Interviewer: The target is a protein tyrosine/serine phosphatase from Alphaproteobacteria, with this sequence: MQKTSPTFTGYLRRAARVAAVLVGGFAATAGGFYAHMVWTTNLHPVIEGQVYRSSQPSAATIAQFQKQYGIKTIINLRGDNSGHHWYDNEVAEAKQLDINHIDFRMSSARELTQEQAEQLVAIMRDAPKPILIHCQAGSDRTGLASALYLAAIAKVDEATAEHQMSIVYGHISLSFLRAYAMDRTFEKLEPWLRLSAS

The starting binder is a nanobody: QVQLQESGGGLVQAGGSLRLSCAASGTTGSIYAMGWYRQAPGKERELVAGINDDGRTYYADSVKGRFTISRDNAKNTVYLQMNSLKPEDTAVYYCAVKIALSKTFEVYLNYWGQGTQVTVSS

Structure prediction before any mutation:
Amino acid sequence: MQKTSPTFTGYLRRAARVAAVLVGGFAATAGGFYAHMVWTTNLHPVIEGQVYRSSQPSAATIAQFQKQYGIKTIINLRGDNSGHHWYDNEVAEAKQLDINHIDFRMSSARELTQEQAEQLVAIMRDAPKPILIHCQAGSDRTGLASALYLAAIAKVDEATAEHQMSIVYGHISLSFLRAYAMDRTFEKLEPWLRLSAS
Amino acid sequence: QVQLQESGGGLVQAGGSLRLSCAASGTTGSIYAMGWYRQAPGKERELVAGINDDGRTYYADSVKGRFTISRDNAKNTVYLQMNSLKPEDTAVYYCAVKIALSKTFEVYLNYWGQGTQVTVSS
């Protein structure tokens, strides 16, 4: 009768437990990161005192951001959603707080044309500051708009500006994901951005 | 600067009628849409009626058949005819205007009036 020596089956069972712990740890970390984004409304300064980015804020959150940061303009990248409670409440709160409200429709799955990007940059350049830029999750469309602000208006180098489209904000730059349209837009516009920066 | 002047609010008995008006001035762009929102105390603001520059209209279910929206493009004025008023219609009514920076790309500036009180007594 074999003594208590470990077997190949014993190693396989241990390896399966290690894999399960790693998968569970990753899921818990990802879940914690997501919960933090939701709890904070994914708020980040793009340029402190000038430009902030977030997920779609509630009316109460808009009031909080206005009190804390003095927001003068909201740029809604989800576009006109008149008749939906979130949109109607957002526009009503903006009016109550004397915040300019601008709709600029984008899709996270569709590239901007250069003409659209030029219009977005002109709007951001001319809008009273500070600006709050948001979409739904505050990751993809908001990331592209923030990157364009940094590169075209603040004259930050393109590589640094492109970090606005990163996992820190919940954006995943993988070419098989639909939201990679945001990354493709920025790459397509790089020649124009370099001319603007010079 | 776009300025919105609302008028026509007031106190009315249930079953009565009111006509709200809102004139937009100071616009340098085309007015894409005009409409009315309302907010009752302790309630969320809701879209009541809207009308686009092509005449297409929208009505909330709660007001269909009782309210009629129209606009006079020459005067940049929107009207809300409110018939068969109910106590539930009591609210502050806000004129809302969307100025198109680009209709093709759906880029709009949103402006709101100061509001006019409508009170429907039972």

How does it sit?

Designer: Numbering each chain sequentially, the binder's CDR3 runs along a target strand, H101 to F104, and the following R105, making backbone hydrogen bonds. Binder framework residues Y37, R45 and W112 rest on the target helix spanning D88 to K95. All structures and outcomes here are model predictions, untested by experiment.

Interviewer: Take F to G at position 105 and E to S at 106. Binder F105 lies against target E115 and Q116; E106 makes a salt bridge and backbone hydrogen bond with target R105. True or false: this mutant favors binding relative to the start.

Designer: False; it is predicted to disfavor binding strongly. The model cannot place it reliably. Losing a ring and a charge pair together probably leaves this stretch poorly anchored.

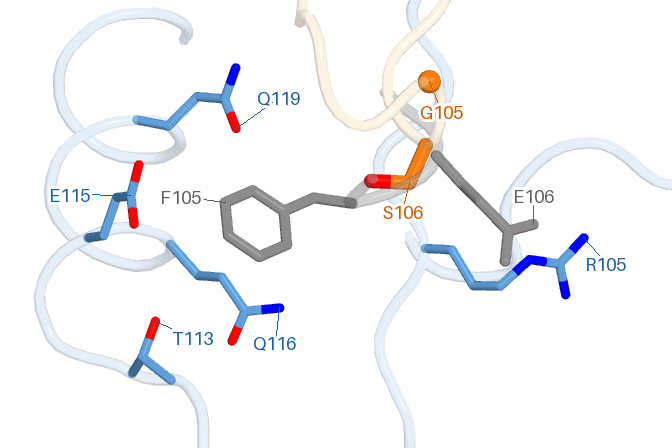
Binder substitutions E106S and F105G near target R105, E115 and Q116, with old side chains gray, new ones orange and target residues blue. These views use one predicted model apiece and draw its polar contacts as dashes; the discussion ignores those that don't recur across predictions.

Interviewer: Would A to T at position 33 and L to E at 109 help or hurt? A33 has no lasting target contact, and L109 touches target I102.

Designer: Help, by prediction, so this becomes the reference, the design to beat. T33 makes no lasting contact, and E109 still touches I102. The contacts don't explain the gain.

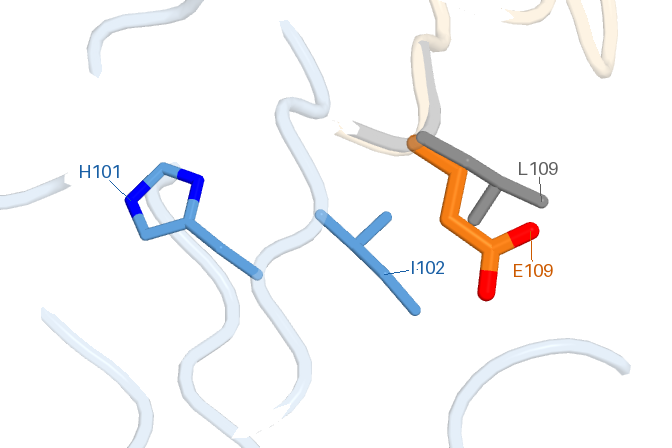
L109E beside target H101 and I102.

Interviewer: Would you expect V to I at position 107 and N to H at 110 to destabilise the complex? V107 meets target F104; N110 hydrogen-bonds to target Y87, H101 and D103.

Designer: Yes, the complex is predicted to be less stable. I107 additionally reaches target Q119, but H110 drops the D103 bond, and framework bonds to target D88 and N89 disappear. The bulkier histidine may fit poorly, though neither substitution is isolated.

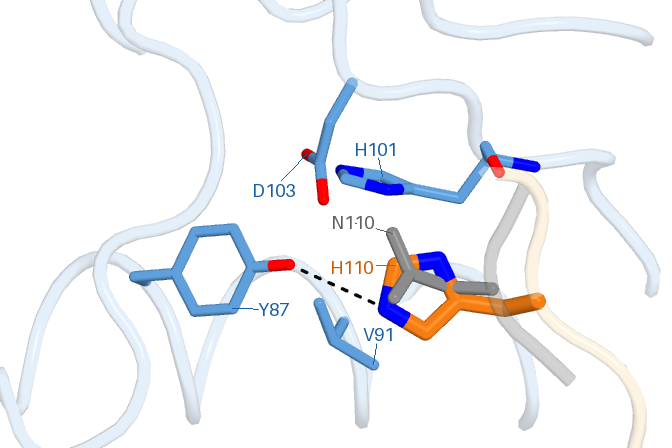
N110H among target Y87, V91, H101 and D103.

Interviewer: Give me a call on K to H at position 98 and F to Y at 105: keep, cut or indifferent? K98 forms salt bridges with target D80 and D103, while F105 lies on target E115 and Q116.

Designer: Cut; predicted binding worsens sharply. Y105 adds a hydrogen bond to E115, and H98 bonds to target D80 and S82, but both salt bridges vanish. Shorter and mostly neutral, histidine probably suits that acidic patch less well.

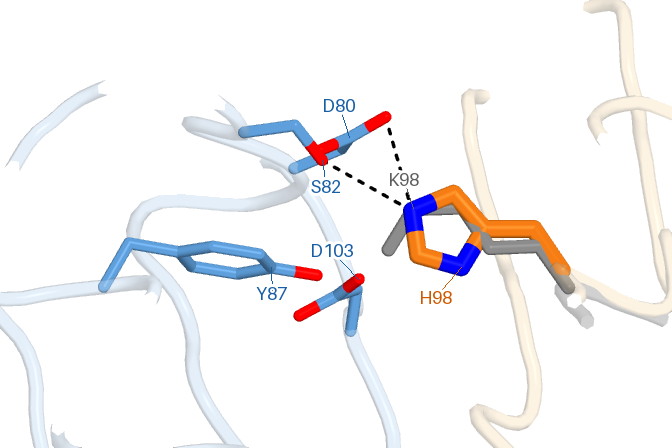
K98H with target D80, S82, Y87 and D103.

Interviewer: Next, L to I at position 101 and E to D at 109. L101 contacts target Q119 and I123, and E109 target I102. True or false: these favor binding.

Designer: False; predicted binding is far weaker. Both new residues only graze the target, and the framework contacts shift. Earlier branching at 101 and a shorter chain at 109 may each cost reach.

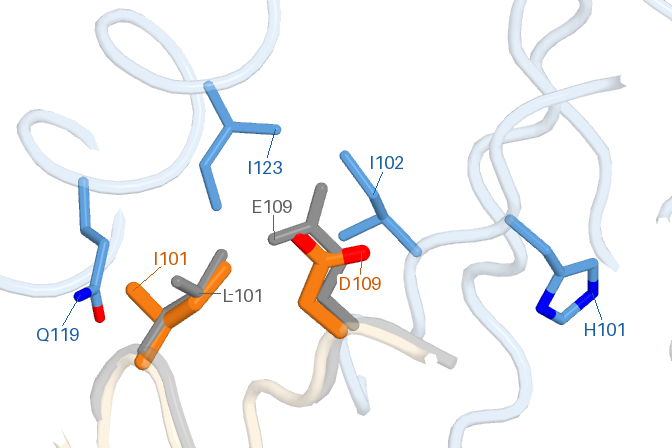
L101I and E109D with target H101, I102, Q119 and I123.

Interviewer: Do F to H at position 105 and Y to V at 108 help or hurt? F105 covers target E115 and Q116; Y108 lies on target D80 and D103, bonding backbone to backbone with D103.

Designer: Hurt, badly, in the prediction, and no dependable binding position emerges. Histidine is more polar and valine much smaller, so two packing surfaces probably suffer at once.

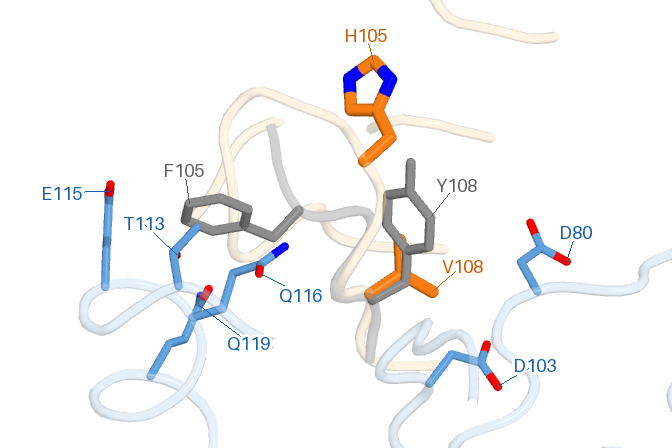
Y108V and F105H with target D80, D103, E115 and Q116.

Interviewer: Would N to F at position 52 and V to I at 107 destabilise the complex? N52, in CDR2, has no consistent contact, and V107 touches target F104.

Designer: No, the model has it stabilised, and this is the new reference. F52 settles against target S82, I107 spans F104 and Q119, and binder Y32 reaches target D80. The added packing seems to outweigh lost framework bonds to target D88 and N89. Since I107 also appears in the weaker H110 mutant, its companion evidently matters.

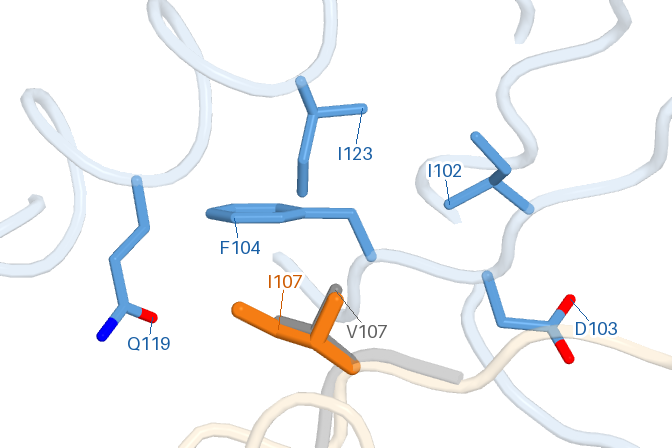
V107I with target I102, F104, Q119 and I123.

Interviewer: Your call on A to S at position 100 and F to Y at 105? A100 makes no regular contact; F105 now touches target E115, Q116 and Q119.

Designer: Cut; computed binding worsens. Y105 keeps that packing and hydrogen-bonds to E115, S100 finds no partner, and binder K98 stops packing against target Y87. Serine might disturb the loop, but the contacts leave the cause unclear.

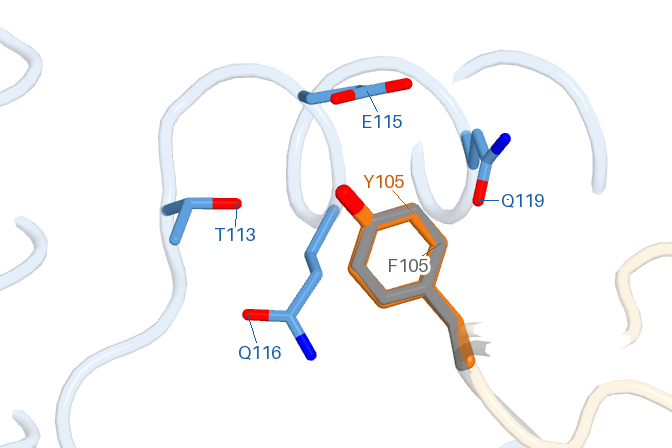
F105Y with target T113, E115, Q116 and Q119.

Interviewer: Now the same F to Y at position 105, with K to R at 103, where the binder's lysine has no persistent contact. True or false: this favors binding.

Designer: False; predicted binding is essentially unaffected, and the reference stays. R103 remains unengaged, and Y105 again bonds to target E115. That bond may merely repay the cost of taking the hydroxyl out of water.

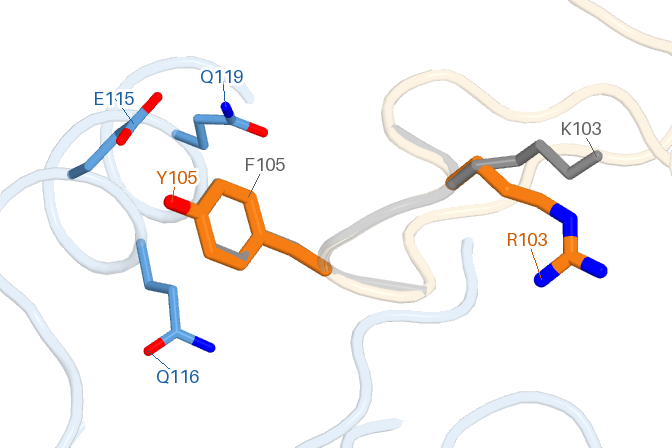
F105Y and K103R with target E115, Q116 and Q119.

Interviewer: Would E to T at position 106 and Y to F at 108 help or hurt? E106 pairs with target R105, and Y108 rests on target D80 and D103.

Designer: Hurt, and by a large predicted margin. F108 preserves the tyrosine's contacts, but T106 keeps only the backbone bond, and binder F105 comes off target E115 and Q116. The missing salt bridge is the likelier cause.

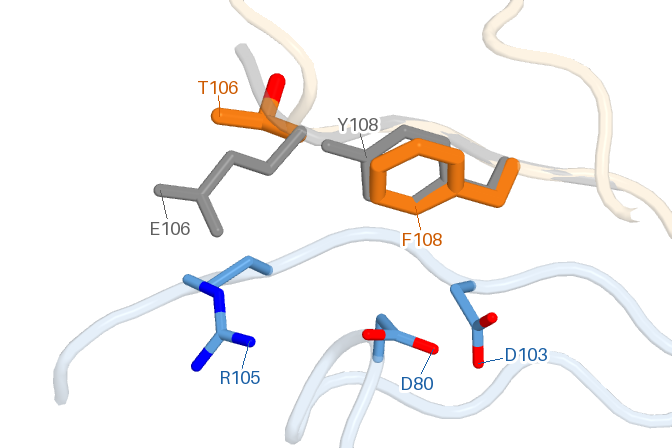
Y108F and E106T with target D80, D103 and R105.

Interviewer: Would you expect F to W at position 105 and E to Q at 106 to destabilise the complex? These hold the target's E115, Q116 and Q119, and its R105, respectively.

Designer: Yes, the prediction is a large loss of stability. W105 no longer touches Q119, and Q106 hydrogen-bonds to R105 without a salt bridge. Glutamine has glutamate's shape, which suggests the charge matters, although the larger ring could contribute.

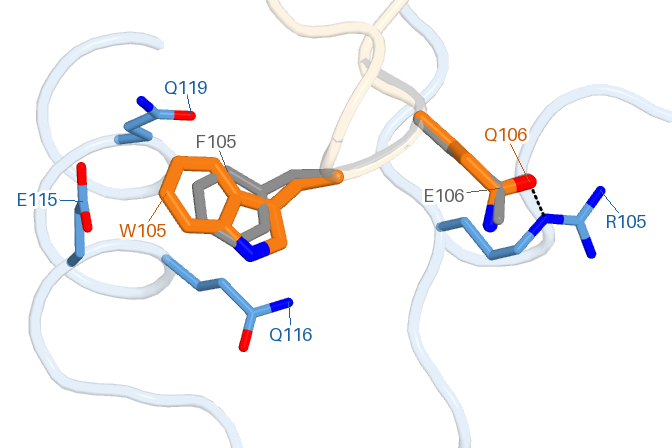
F105W and E106Q with target R105, E115, Q116 and Q119.

Interviewer: Keep, cut or indifferent: G to Y at position 29, T to N at 104, F to Y at 105 and N to T at 110? G29 and T104 lack steady contacts, F105 sits on target E115, Q116 and Q119, and N110 now only brushes target Y87, V91 and H101.

Designer: Keep; predicted binding improves, making this the reference. Y105 hydrogen-bonds to target T113 as well as E115, T110 makes a backbone bond with H101, and binder S102 bonds to Q119. Y29 stays unengaged, N104 grazes E115, and K98 loses its salt bridges. CDR3 may be better seated overall, but no single substitution can take the credit.

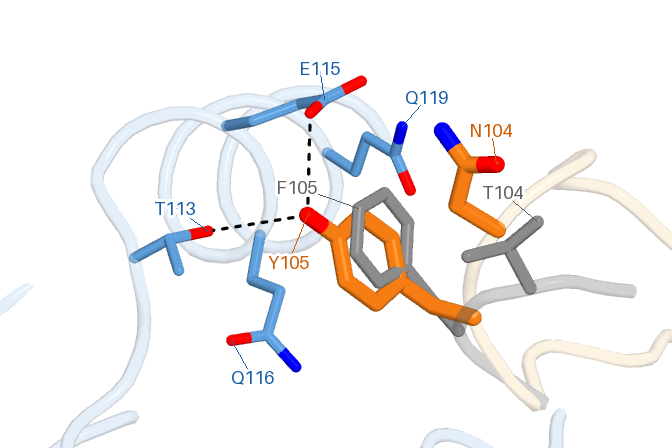
F105Y and T104N with target T113, E115, Q116 and Q119.

Interviewer: Consider Y to N at position 58 and Y to T at 105. Y58 covers target S82 and G83; Y105 engages target T113, E115, Q116 and Q119. True or false: these favor binding.

Designer: False; they are expected to disfavor it heavily. N58 retains only G83, and T105 scarcely reaches Q119. Both are probably too small to replace the rings, even though binder K98 regains a salt bridge to target D80.

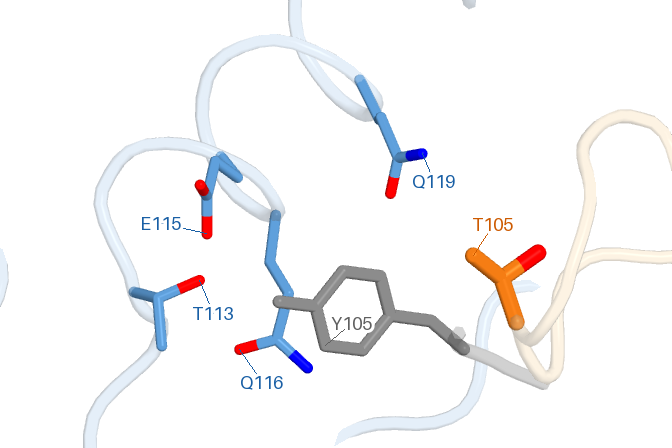
Y105T with target T113, E115, Q116 and Q119.

Interviewer: Help or hurt: K to A at position 98 and Y to E at 108? K98 contacts target D80 and Y87, and Y108 target D80 and D103.

Designer: Hurt, severely, according to the model, which finds no convincing arrangement. Removing a positive charge and adding a negative one beside two aspartates probably brings repulsion, on top of lost packing.

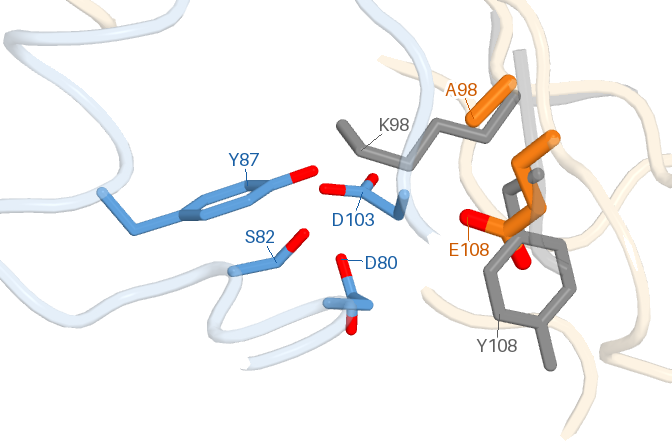
Y108E and K98A, laid onto the earlier design's pose, with target D80, S82, Y87 and D103.

Interviewer: Would Y to F at position 105 and E to R at 109 destabilise the complex? Y105 hydrogen-bonds to target T113 and E115, and E109 touches target I102.

Designer: No, predicted stability stays about the same, so the reference stands. F105 loses those bonds but keeps its packing. R109 still touches I102 and bonds to target N100. Unless the effects cancel, the ring matters more than its hydroxyl, and length at 109 more than charge.

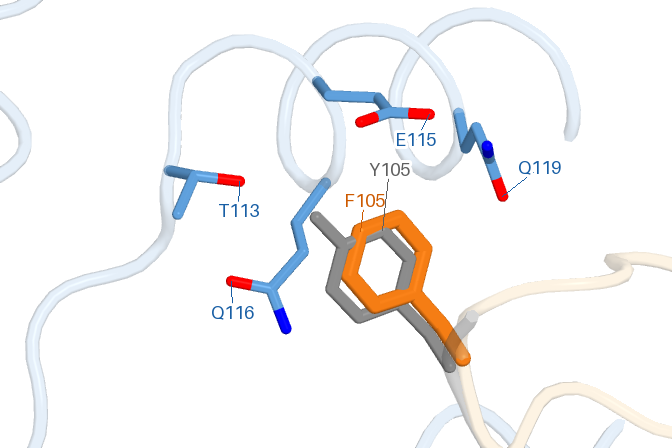
Y105F with target T113, E115, Q116 and Q119.

Interviewer: What's your call on F to L at position 52 and E to P at 106? F52 leans on target S82; E106 grips target R105 through side chain and backbone.

Designer: Cut; predicted binding falls steeply, with no trustworthy pose. Proline has neither a charge nor a backbone NH, so it probably disrupts the pairing with R105. Leucine's share is unknown.

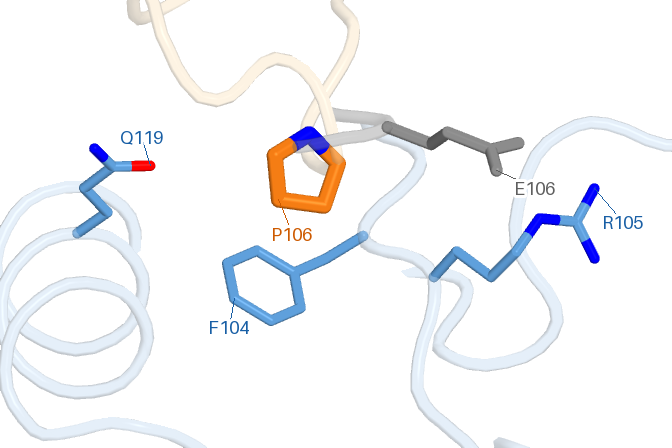
E106P, laid onto the earlier design's pose, with target F104, R105 and Q119.

Interviewer: Take S to K at position 102 and Y to K at 105. S102 bonds to target Q119, and Y105 lies across target E115, Q116 and Q119. True or false: these favor binding.

Designer: False; computed binding is much worse. Neither lysine holds a contact, and binder T110 loses its backbone bond to target H101. Flexible charged chains apparently cannot replace a flat ring and a short hydrogen bond here, despite the acidic E115.

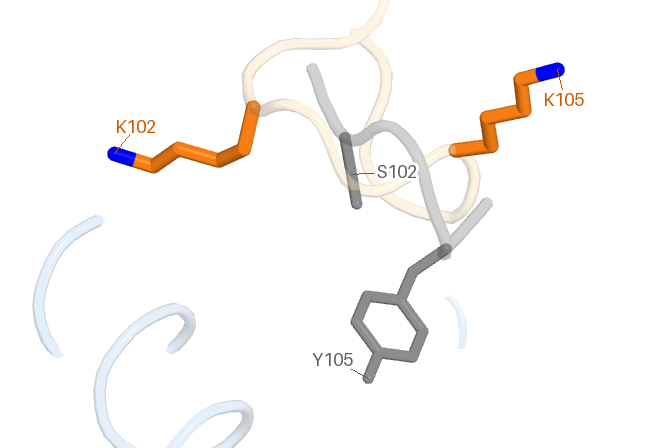
Y105K and S102K, with the old binder laid onto the new pose and no target residue close enough to draw.

Interviewer: Which design comes out best?

Designer: The reference carrying Y29, T33, F52, N104, Y105, I107, E109 and T110. It is predicted to bind far better than the start, with a confidently modelled interface. Its sequence is: QVQLQESGGGLVQAGGSLRLSCAASGTTYSIYTMGWYRQAPGKERELVAGIFDDGRTYYADSVKGRFTISRDNAKNTVYLQMNSLKPEDTAVYYCAVKIALSKNYEIYETYWGQGTQVTVSS

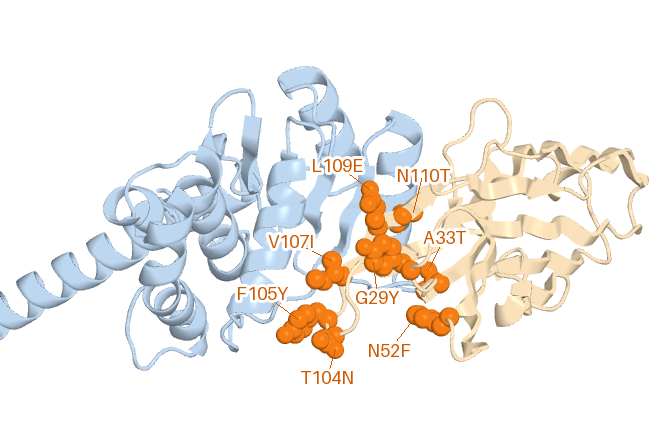
The whole final complex, target pale blue and binder pale orange, with side chains that differ from the start as orange spheres.

Interviewer: So what does this target want from a binder?

Designer: The predictions favor a CDR3 whose backbone pairs with target H101, D103 and R105 through binder positions 110, 108 and 106. They favor glutamate at 106 facing R105, phenylalanine or tyrosine at 105 across E115, Q116 and Q119, and K98 and Y108 at the acidic D80 and D103 patch. Position 107 suits a hydrophobic side chain against target F104, and 109 a long one, of either charge, against I102. Binder rings at 52 and 58 cover the target's S82 loop, while the framework rests on the neighbouring helix.

Because the substitutions come in groups, each preference is an inference. With that caution, the predictions argue against removing the charge at 106 or 98, putting small or charged residues at 105, shortening 109, and placing a small or acidic side chain at 108.